# Fitting a helical minibinder to an Aha1-like domain

This site asks a binder to cover exposed aromatic and aliphatic side chains on β-strands while accommodating the charged residues and loop backbone beside them. The target is a bacterial Activator of Hsp90 ATPase homologue 1/2-like C-terminal domain-containing protein, and the 69-residue minibinder meets it with two helices.

Target sequence: MSKSEKTLEFKFERTIPALPSDVFDGWLNPKIPGNPWHMADKLLLDPKVDGMFYWTTKDTPHYGLFTEVERPSRIRHTWMSPNTLGRESTVTVTFRKQGDETLMTLVHSNLPEDDKAKSHEKGWNYFLDMFPKQFGSVSSEKK

Starting binder: SKEYLEDIKEIAEFPAEFWLKRFREQKAKGEEVDKKKYKAFVKFMKKMPGEDAKEILEEVIKEYEELRQ

Predicted complex (target, then binder):
């Protein structure tokens, strides 16, 4: 009897008070708090099709290859780390305009069915709780 | 977008050393070295530019093959 491996998928949505181009650019800018690149102790980030990323925190490597980079609406890349058991997974991020705001959707798919992989839910929520705050300062922005 | 390229040699060396350490630990404990993470790592390293990264990858492949025997 052949055995197929099951995978996990997590989906997150946030409404961000900025236009898609600003949100997209902020997500790929390591100077903006709340994206994964900002936390890096060591960083390589080349966000173009066939470009790669590599970053570490506390000596834990995270790396992958960009397969789609369609400003301002869509990013897709692979994601490997100890929390994927070193195996390939996929992150897809979309940015849809909603009036003057953006619906940001992040889907992390093809994760192994393992407790380490479940930690990504907490990790992405940490980033995605912080990231929108970088755009929502009413005291410093005008439309 | 911005490019945050740094010394490619250093960035190639760190993940190589990280996974080789884990493979050596598995071998020392009599555990089977994880082939799926090795293959994912090799696939990533093949995309790194430059001759230094290629040489590091060749060293990783050689040591992995020795360790899994």

All structures and outcomes here are computed rather than measured, so any statement about binding is a prediction from a modelled interface. Each variant carries substitutions in the binder and is compared with the parent sequence, meaning the best design up to that point.

## 1. K37A

Binder Lys37, on helix 2, lies against target Leu85. With alanine there, the design ranks far better and becomes the parent sequence. Ala37 sits against target Gly86, while binder Trp19 reaches target Leu85 and binder Glu10 forms a salt bridge with target Lys42. Glycine leaves the loop backbone exposed, and a short side chain probably lets the helix settle closer to it.

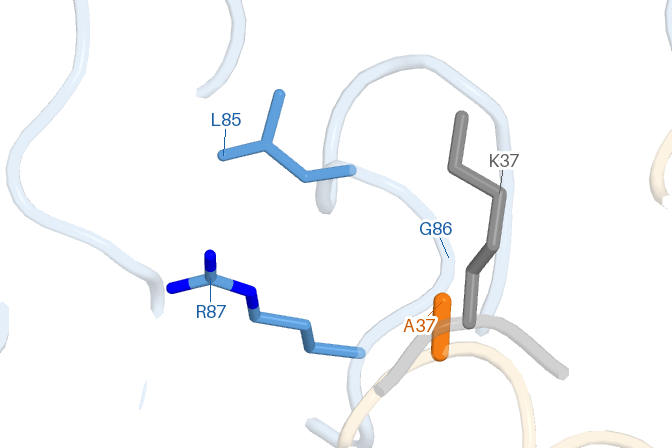
K37A beside target Leu85, Gly86 and Arg87, with the old side chain gray, the new one orange and target residues blue. Only one of the repeated predictions is pictured each time, with dashes for its possible hydrogen bonds; only those that persist from model to model count as bonds in the text.

## 2. F14E+W19I

On helix 1, Phe14 touches target Thr56, Asp59 and Pro61, while Trp19 hydrogen-bonds to target Tyr63 and covers Pro82, Leu85 and Gly86. The variant ranks about the same, so the parent sequence stays. Glu14 pairs with target Lys42 and hydrogen-bonds to Tyr54, whereas Ile19 only grazes the target. New polar contacts may offset the lost aromatic packing.

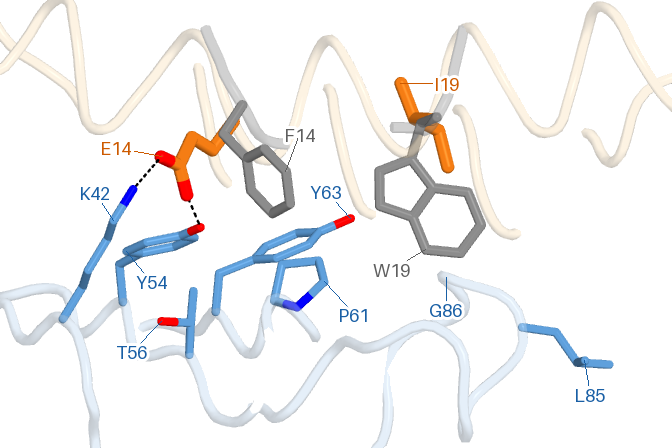
F14E+W19I with target Lys42, Tyr54, Pro61 and Tyr63.

## 3. K36R

Lys36, on helix 2, forms a salt bridge with target Glu5 but also lies against the positive Arg87. Arginine leaves the ranking essentially unchanged and is not kept. It preserves both the attraction and the repulsion, which likely explains the tie.

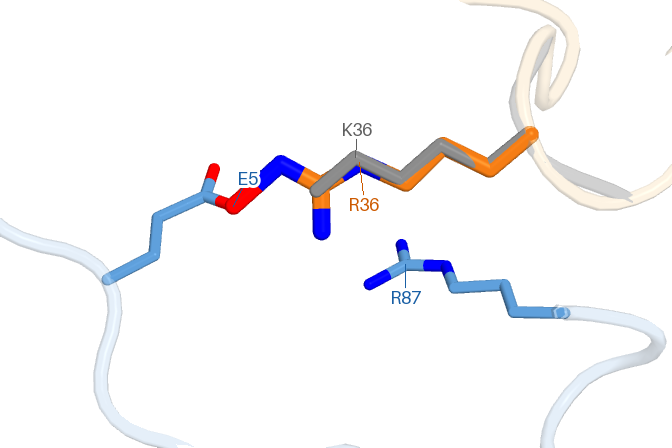
K36R with target Glu5 and Arg87.

## 4. F14M+K36H

This pair replaces the ring beside target Pro61 and the lysine paired with target Glu5. By the model, the result is less likely to bind. Met14 shifts to target Lys42 and Tyr54, and His36 touches target Arg87 but lacks the salt bridge. Either substitution, or the combination, could be responsible.

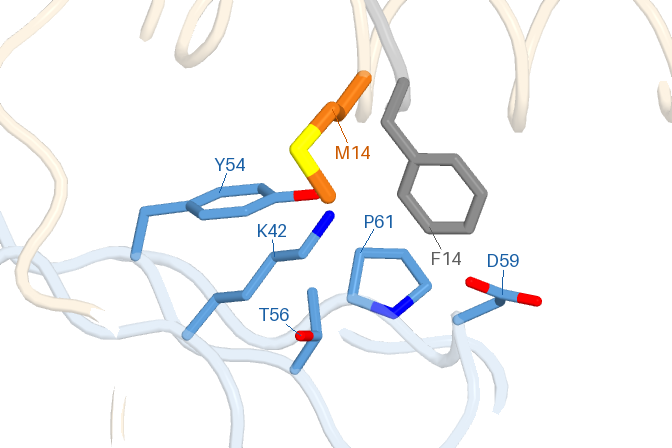
F14M with target Lys42, Tyr54, Thr56, Asp59 and Pro61.

## 5. W19M

Trp19 spans target Tyr63 and the loop around Leu85. Methionine ranks level with it, and the parent sequence stands. Met19 loses the hydrogen bond and only brushes target Tyr63 and Gly86. The indole may contribute little, or new hydrogen bonds from binder Lys2 to the backbone of target Trp37 and His38 may compensate.

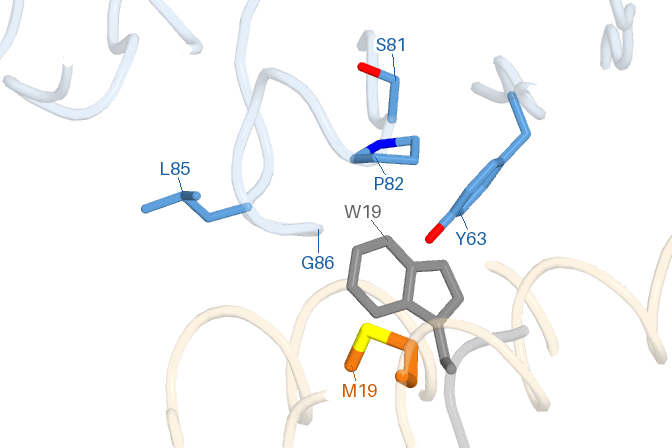
W19M with target Tyr63, Pro82, Leu85 and Gly86.

## 6. K43L

Lys43, on helix 2, rests on target Leu65 and pairs with Glu88. The ranking hardly moves, and leucine is not adopted. Leu43 gives up the salt bridge and makes only faint contact with target Leu65. Water competes for exposed charges, so that ion pair may be worth little.

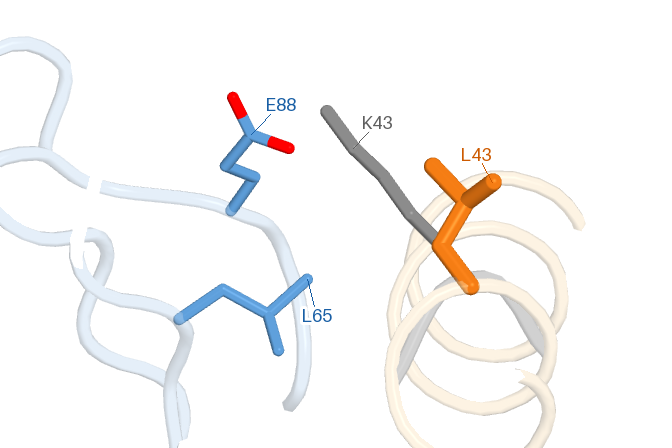
K43L with target Leu65 and Glu88.

## 7. F41Y+M48W

Phe41, on helix 2, contacts target Tyr63, and Met48, in the following loop, contacts target Met52. Together the substitutions rank worse. Tyr41 scarcely reaches its partner, while Trp48 spreads over target Leu44, Met52 and Tyr54. The rigid indole may fit less comfortably than flexible methionine despite its wider reach, though its effect is not isolated.

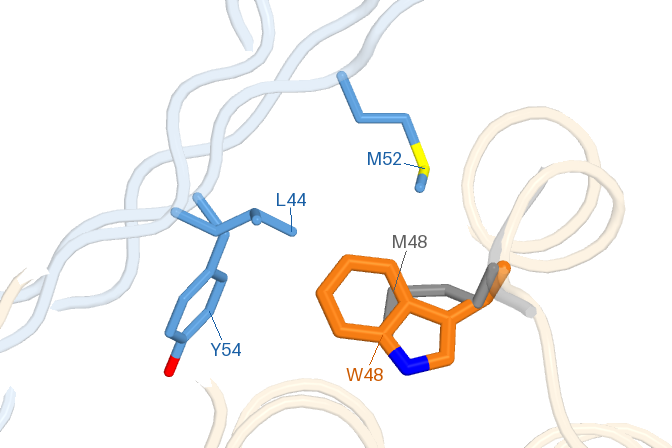
M48W with target Leu44, Met52 and Tyr54.

## 8. Y4F+A37S

Tyr4, on helix 1, has no stable target contact in the parent sequence, and Ala37 adjoins target Gly86. The variant ties and is not carried forward. Phe4 remains unengaged and Ser37 keeps the glycine contact, consistent with a position that accepts small side chains.

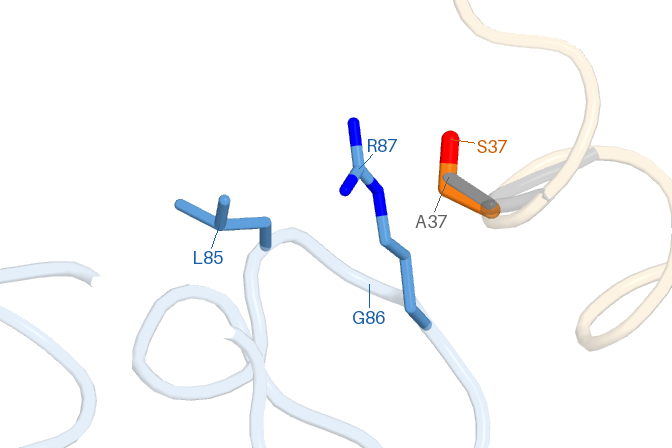
A37S with target Leu85, Gly86 and Arg87.

## 9. F18D+D34G

Phe18, on helix 1, lies against target Pro61 and Pro82, and binder loop residue Asp34 pairs with target Arg87. This design is far less likely to bind, by the model. It cannot be placed reliably on the target, so its new contacts are unknown. Putting a carboxylate against nonpolar proline rings and deleting a salt bridge are both plausible costs.

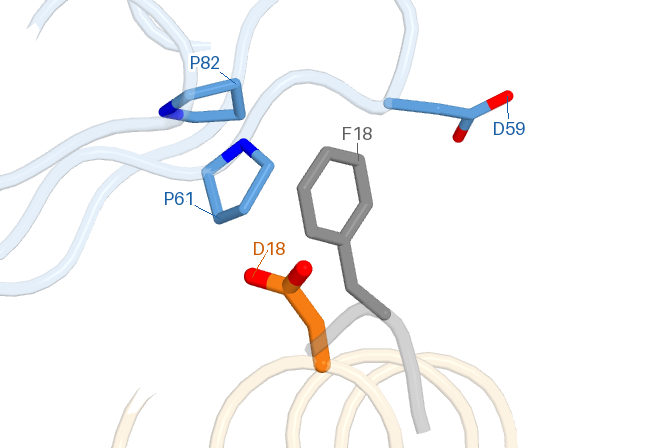
F18D with target Asp59, Pro61 and Pro82.

## 10. K36R+M48W

Lys36 sits by target Glu5 and Arg87, and Met48 rests on target Met52. The combination ranks worse. Arg36 lacks the salt bridge this time, and Trp48 touches target Leu44 and Met52. Since K36R alone is neutral, tryptophan is the likelier cause, in agreement with variant 7.

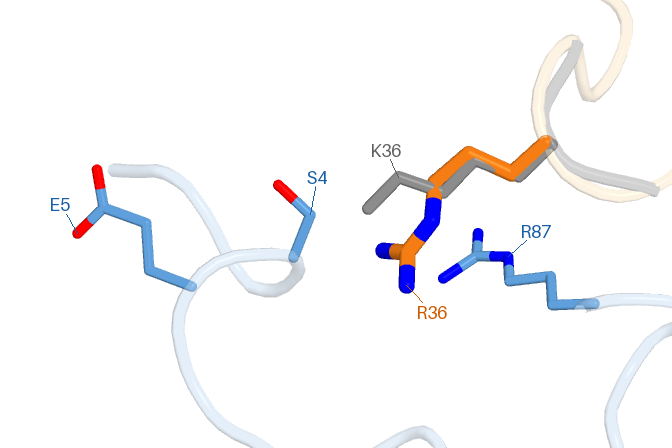
K36R with target Ser4, Glu5 and Arg87.

## 11. D7F+P15V

On helix 1, Asp7 forms a salt bridge with target Lys42, and Pro15 touches target Tyr54. The variant ranks better, and both substitutions enter the parent sequence. Phe7 lies along target Lys42, Leu43 and Leu44, while Val15 reaches target Tyr54 and Tyr63. Broader nonpolar coverage may help, as may restoring the helical backbone NH that proline lacks. The two effects cannot be separated here.

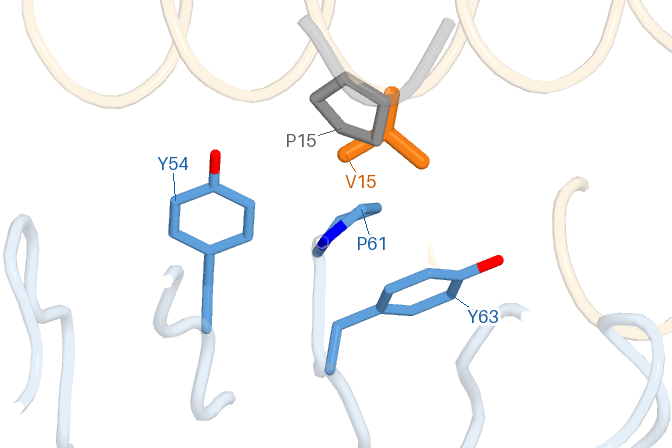
P15V with target Tyr54, Pro61 and Tyr63.

## 12. A37R+F41R

Ala37 fits against target Gly86, and Phe41 now only skims target Tyr63. With two arginines, the design ranks far worse. Arg37 hydrogen-bonds to the backbone of target Leu85, but Arg41 finds no lasting partner, and binder Phe14 and Trp19 lose their contacts with target prolines. The added bulk and charge probably disturb how the helices sit.

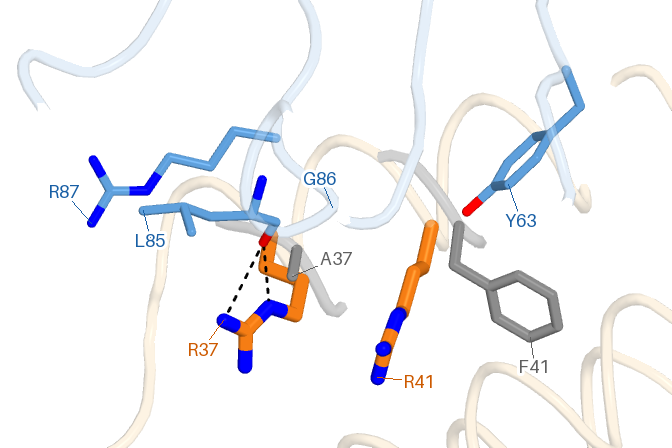
A37R+F41R with target Tyr63, Leu85, Gly86 and Arg87.

## 13. F14K+W19V+F44Y

Phe14 touches target Asp59 and Pro61, and Trp19 engages target Tyr63 and the adjoining loop. Phe44, on helix 2, covers target Met52, Tyr63, Gly64 and Leu65. The model rates this variant more likely to bind, making it the parent sequence.

Tyr44 keeps those contacts, adds target Met80 and hydrogen-bonds to the backbone of target Phe53. Lys14 rests on target Tyr54, and Val19 makes little contact, while binder Phe18 extends to target Tyr63, Ser81 and Gly86. A satisfied hydroxyl and more room for Phe18 are both possible explanations, but no single substitution can take the credit.

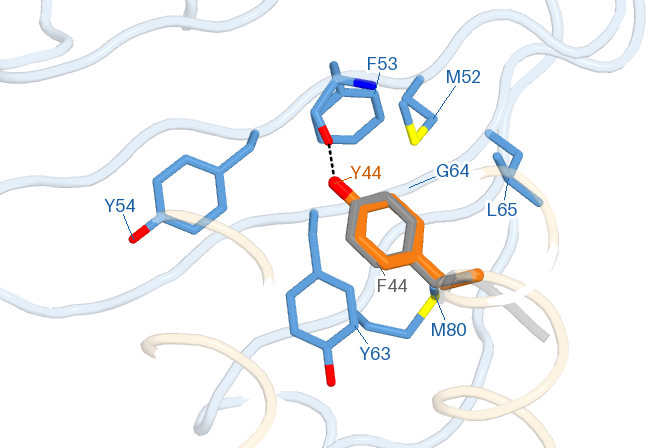
F44Y with target Met52, Phe53, Tyr63, Gly64, Leu65 and Met80.

## 14. R22Y+K43Y

Arg22, on helix 1, hydrogen-bonds to the backbone of target Leu85, and Lys43 pairs with target Glu88. The tyrosines make no appreciable difference and are not retained. Tyr22 lies against target Leu85 and Tyr43 against target Leu65, apparently an even trade of polar bonds for packing.

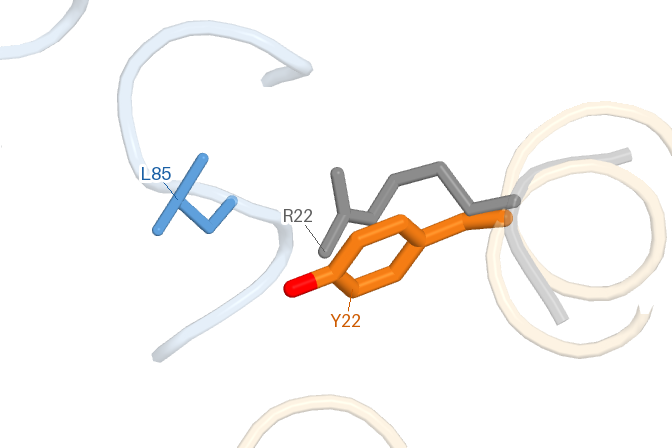
R22Y with target Leu85.

## 15. K36E

Lys36 still lies between opposite target charges, Glu5 and Arg87. Reversing its charge gives a similar ranking, so lysine stays. Glu36 touches target Arg87 without forming a salt bridge. Losing an attraction and a repulsion together may roughly cancel out.

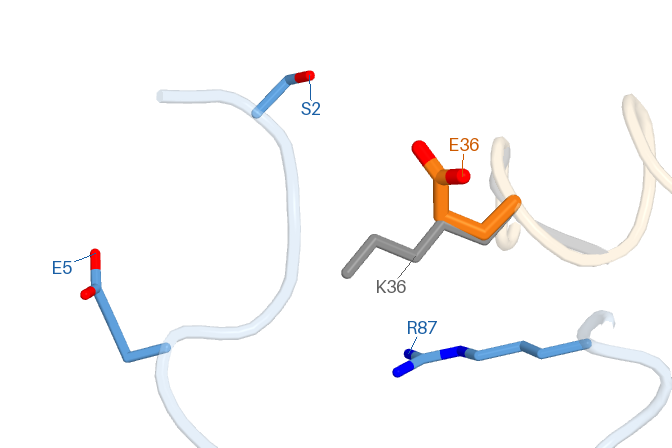
K36E with target Ser2, Glu5 and Arg87.

## 16. F18Y+K36E

The same reversal near target Arg87 accompanies a substitution at Phe18, which covers target Pro61, Tyr63, Ser81, Pro82 and Gly86. The variant ranks alongside the parent sequence without replacing it. Tyr18 keeps the proline contacts and hydrogen-bonds to the backbone of target Gly86, but leaves Tyr63 and Ser81. Glu36 again touches target Arg87. The ring seems to matter more than the hydroxyl.

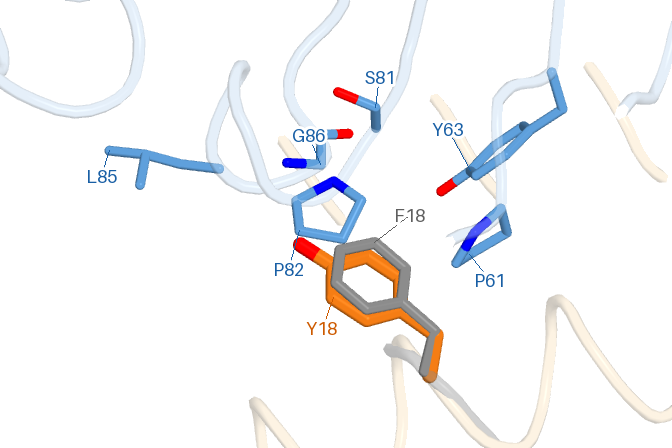
F18Y with target Pro61, Tyr63, Pro82 and Gly86.

## 17. D34Y+A37K+M48A

Binder Asp34 pairs with target Arg87, Ala37 meets target Gly86, and Met48 touches target Met52. Replacing all three makes predicted binding far less likely, and no dependable arrangement of the complex emerges. Restoring Lys37 undoes variant 1 and is a natural suspect, although the missing carboxylate and shortened residue 48 may also contribute.

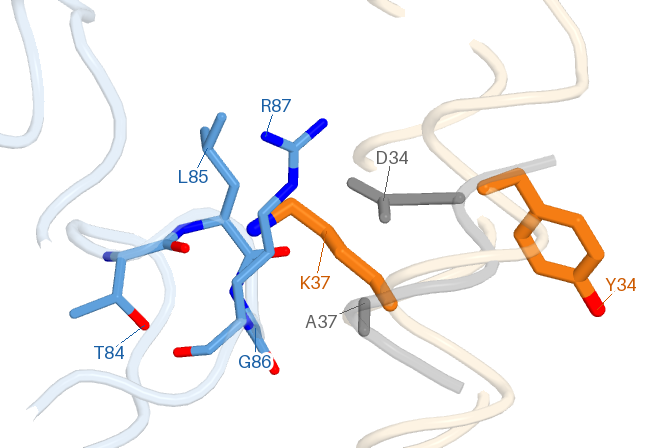
A37K+D34Y laid onto the earlier design's pose, with target Thr84, Leu85, Gly86 and Arg87.

## 18. K36R+A40Y

Lys36 neighbors target Glu5 and Arg87, and Ala40, one helical turn later, lies against target Arg87 and Glu88. This pair ranks worse. Arg36 keeps the lysine's contacts, but Tyr40 touches only target Glu88, and binder Tyr44 loses target Met80. As K36R is neutral on an earlier parent sequence, crowding by the new ring is the likelier reason.

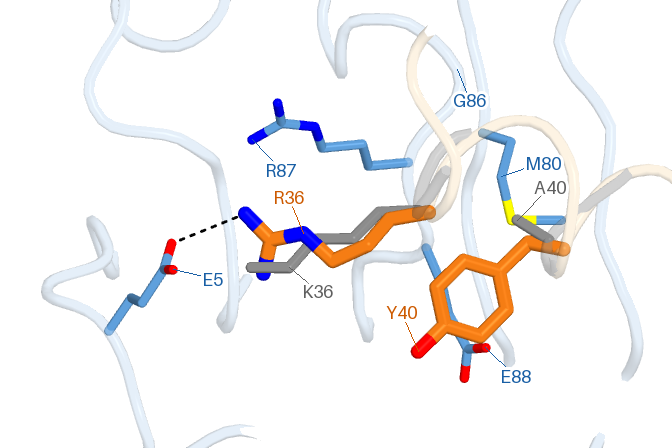
K36R+A40Y with target Glu5, Met80, Arg87 and Glu88.

## What the predictions favor

The best design is variant 13, which carries D7F+F14K+P15V+W19V+K37A+F44Y. It ranks far better than the start and has a confidently predicted interface.

Final binder: SKEYLEFIKEIAEKVAEFVLKRFREQKAKGEEVDKKAYKAFVKYMKKMPGEDAKEILEEVIKEYEELRQ

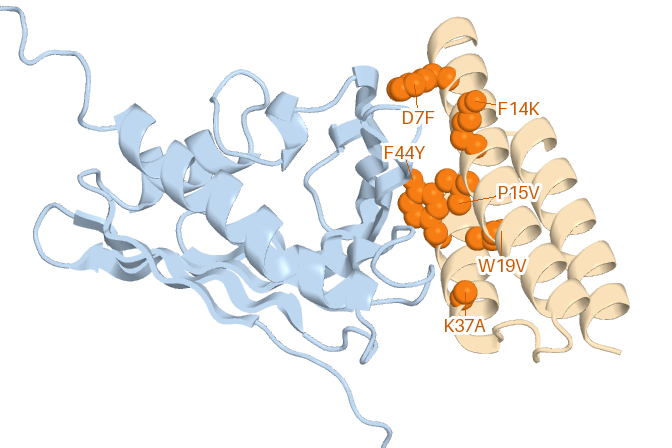
The final complex, with the target pale blue, the binder pale orange and side chains that differ from the start as orange spheres.

The predictions favor nonpolar coverage of the strands, with binder Phe7, Ile11 and Val15 over target Leu43, Leu44, Tyr54 and Tyr63. An aromatic ring at binder position 18 suits the target's prolines, Tyr44 combines broad packing with a backbone hydrogen bond, and flexible Met48 meets target Met52. The clearest preference is for a small residue, alanine or serine, at binder position 37 opposite target Gly86. Alanine also appears to suit position 40.

Binder positions 19, 22, 36 and 43 tolerate varied chemistry. The salt bridge from binder Asp34 to target Arg87 is sensible to keep, though it is never tested alone. The model argues against long or bulky side chains at binder positions 37 and 40 and against tryptophan at 48. Charge at 18 or 41 also looks unfavorable, although that evidence comes only from combined substitutions.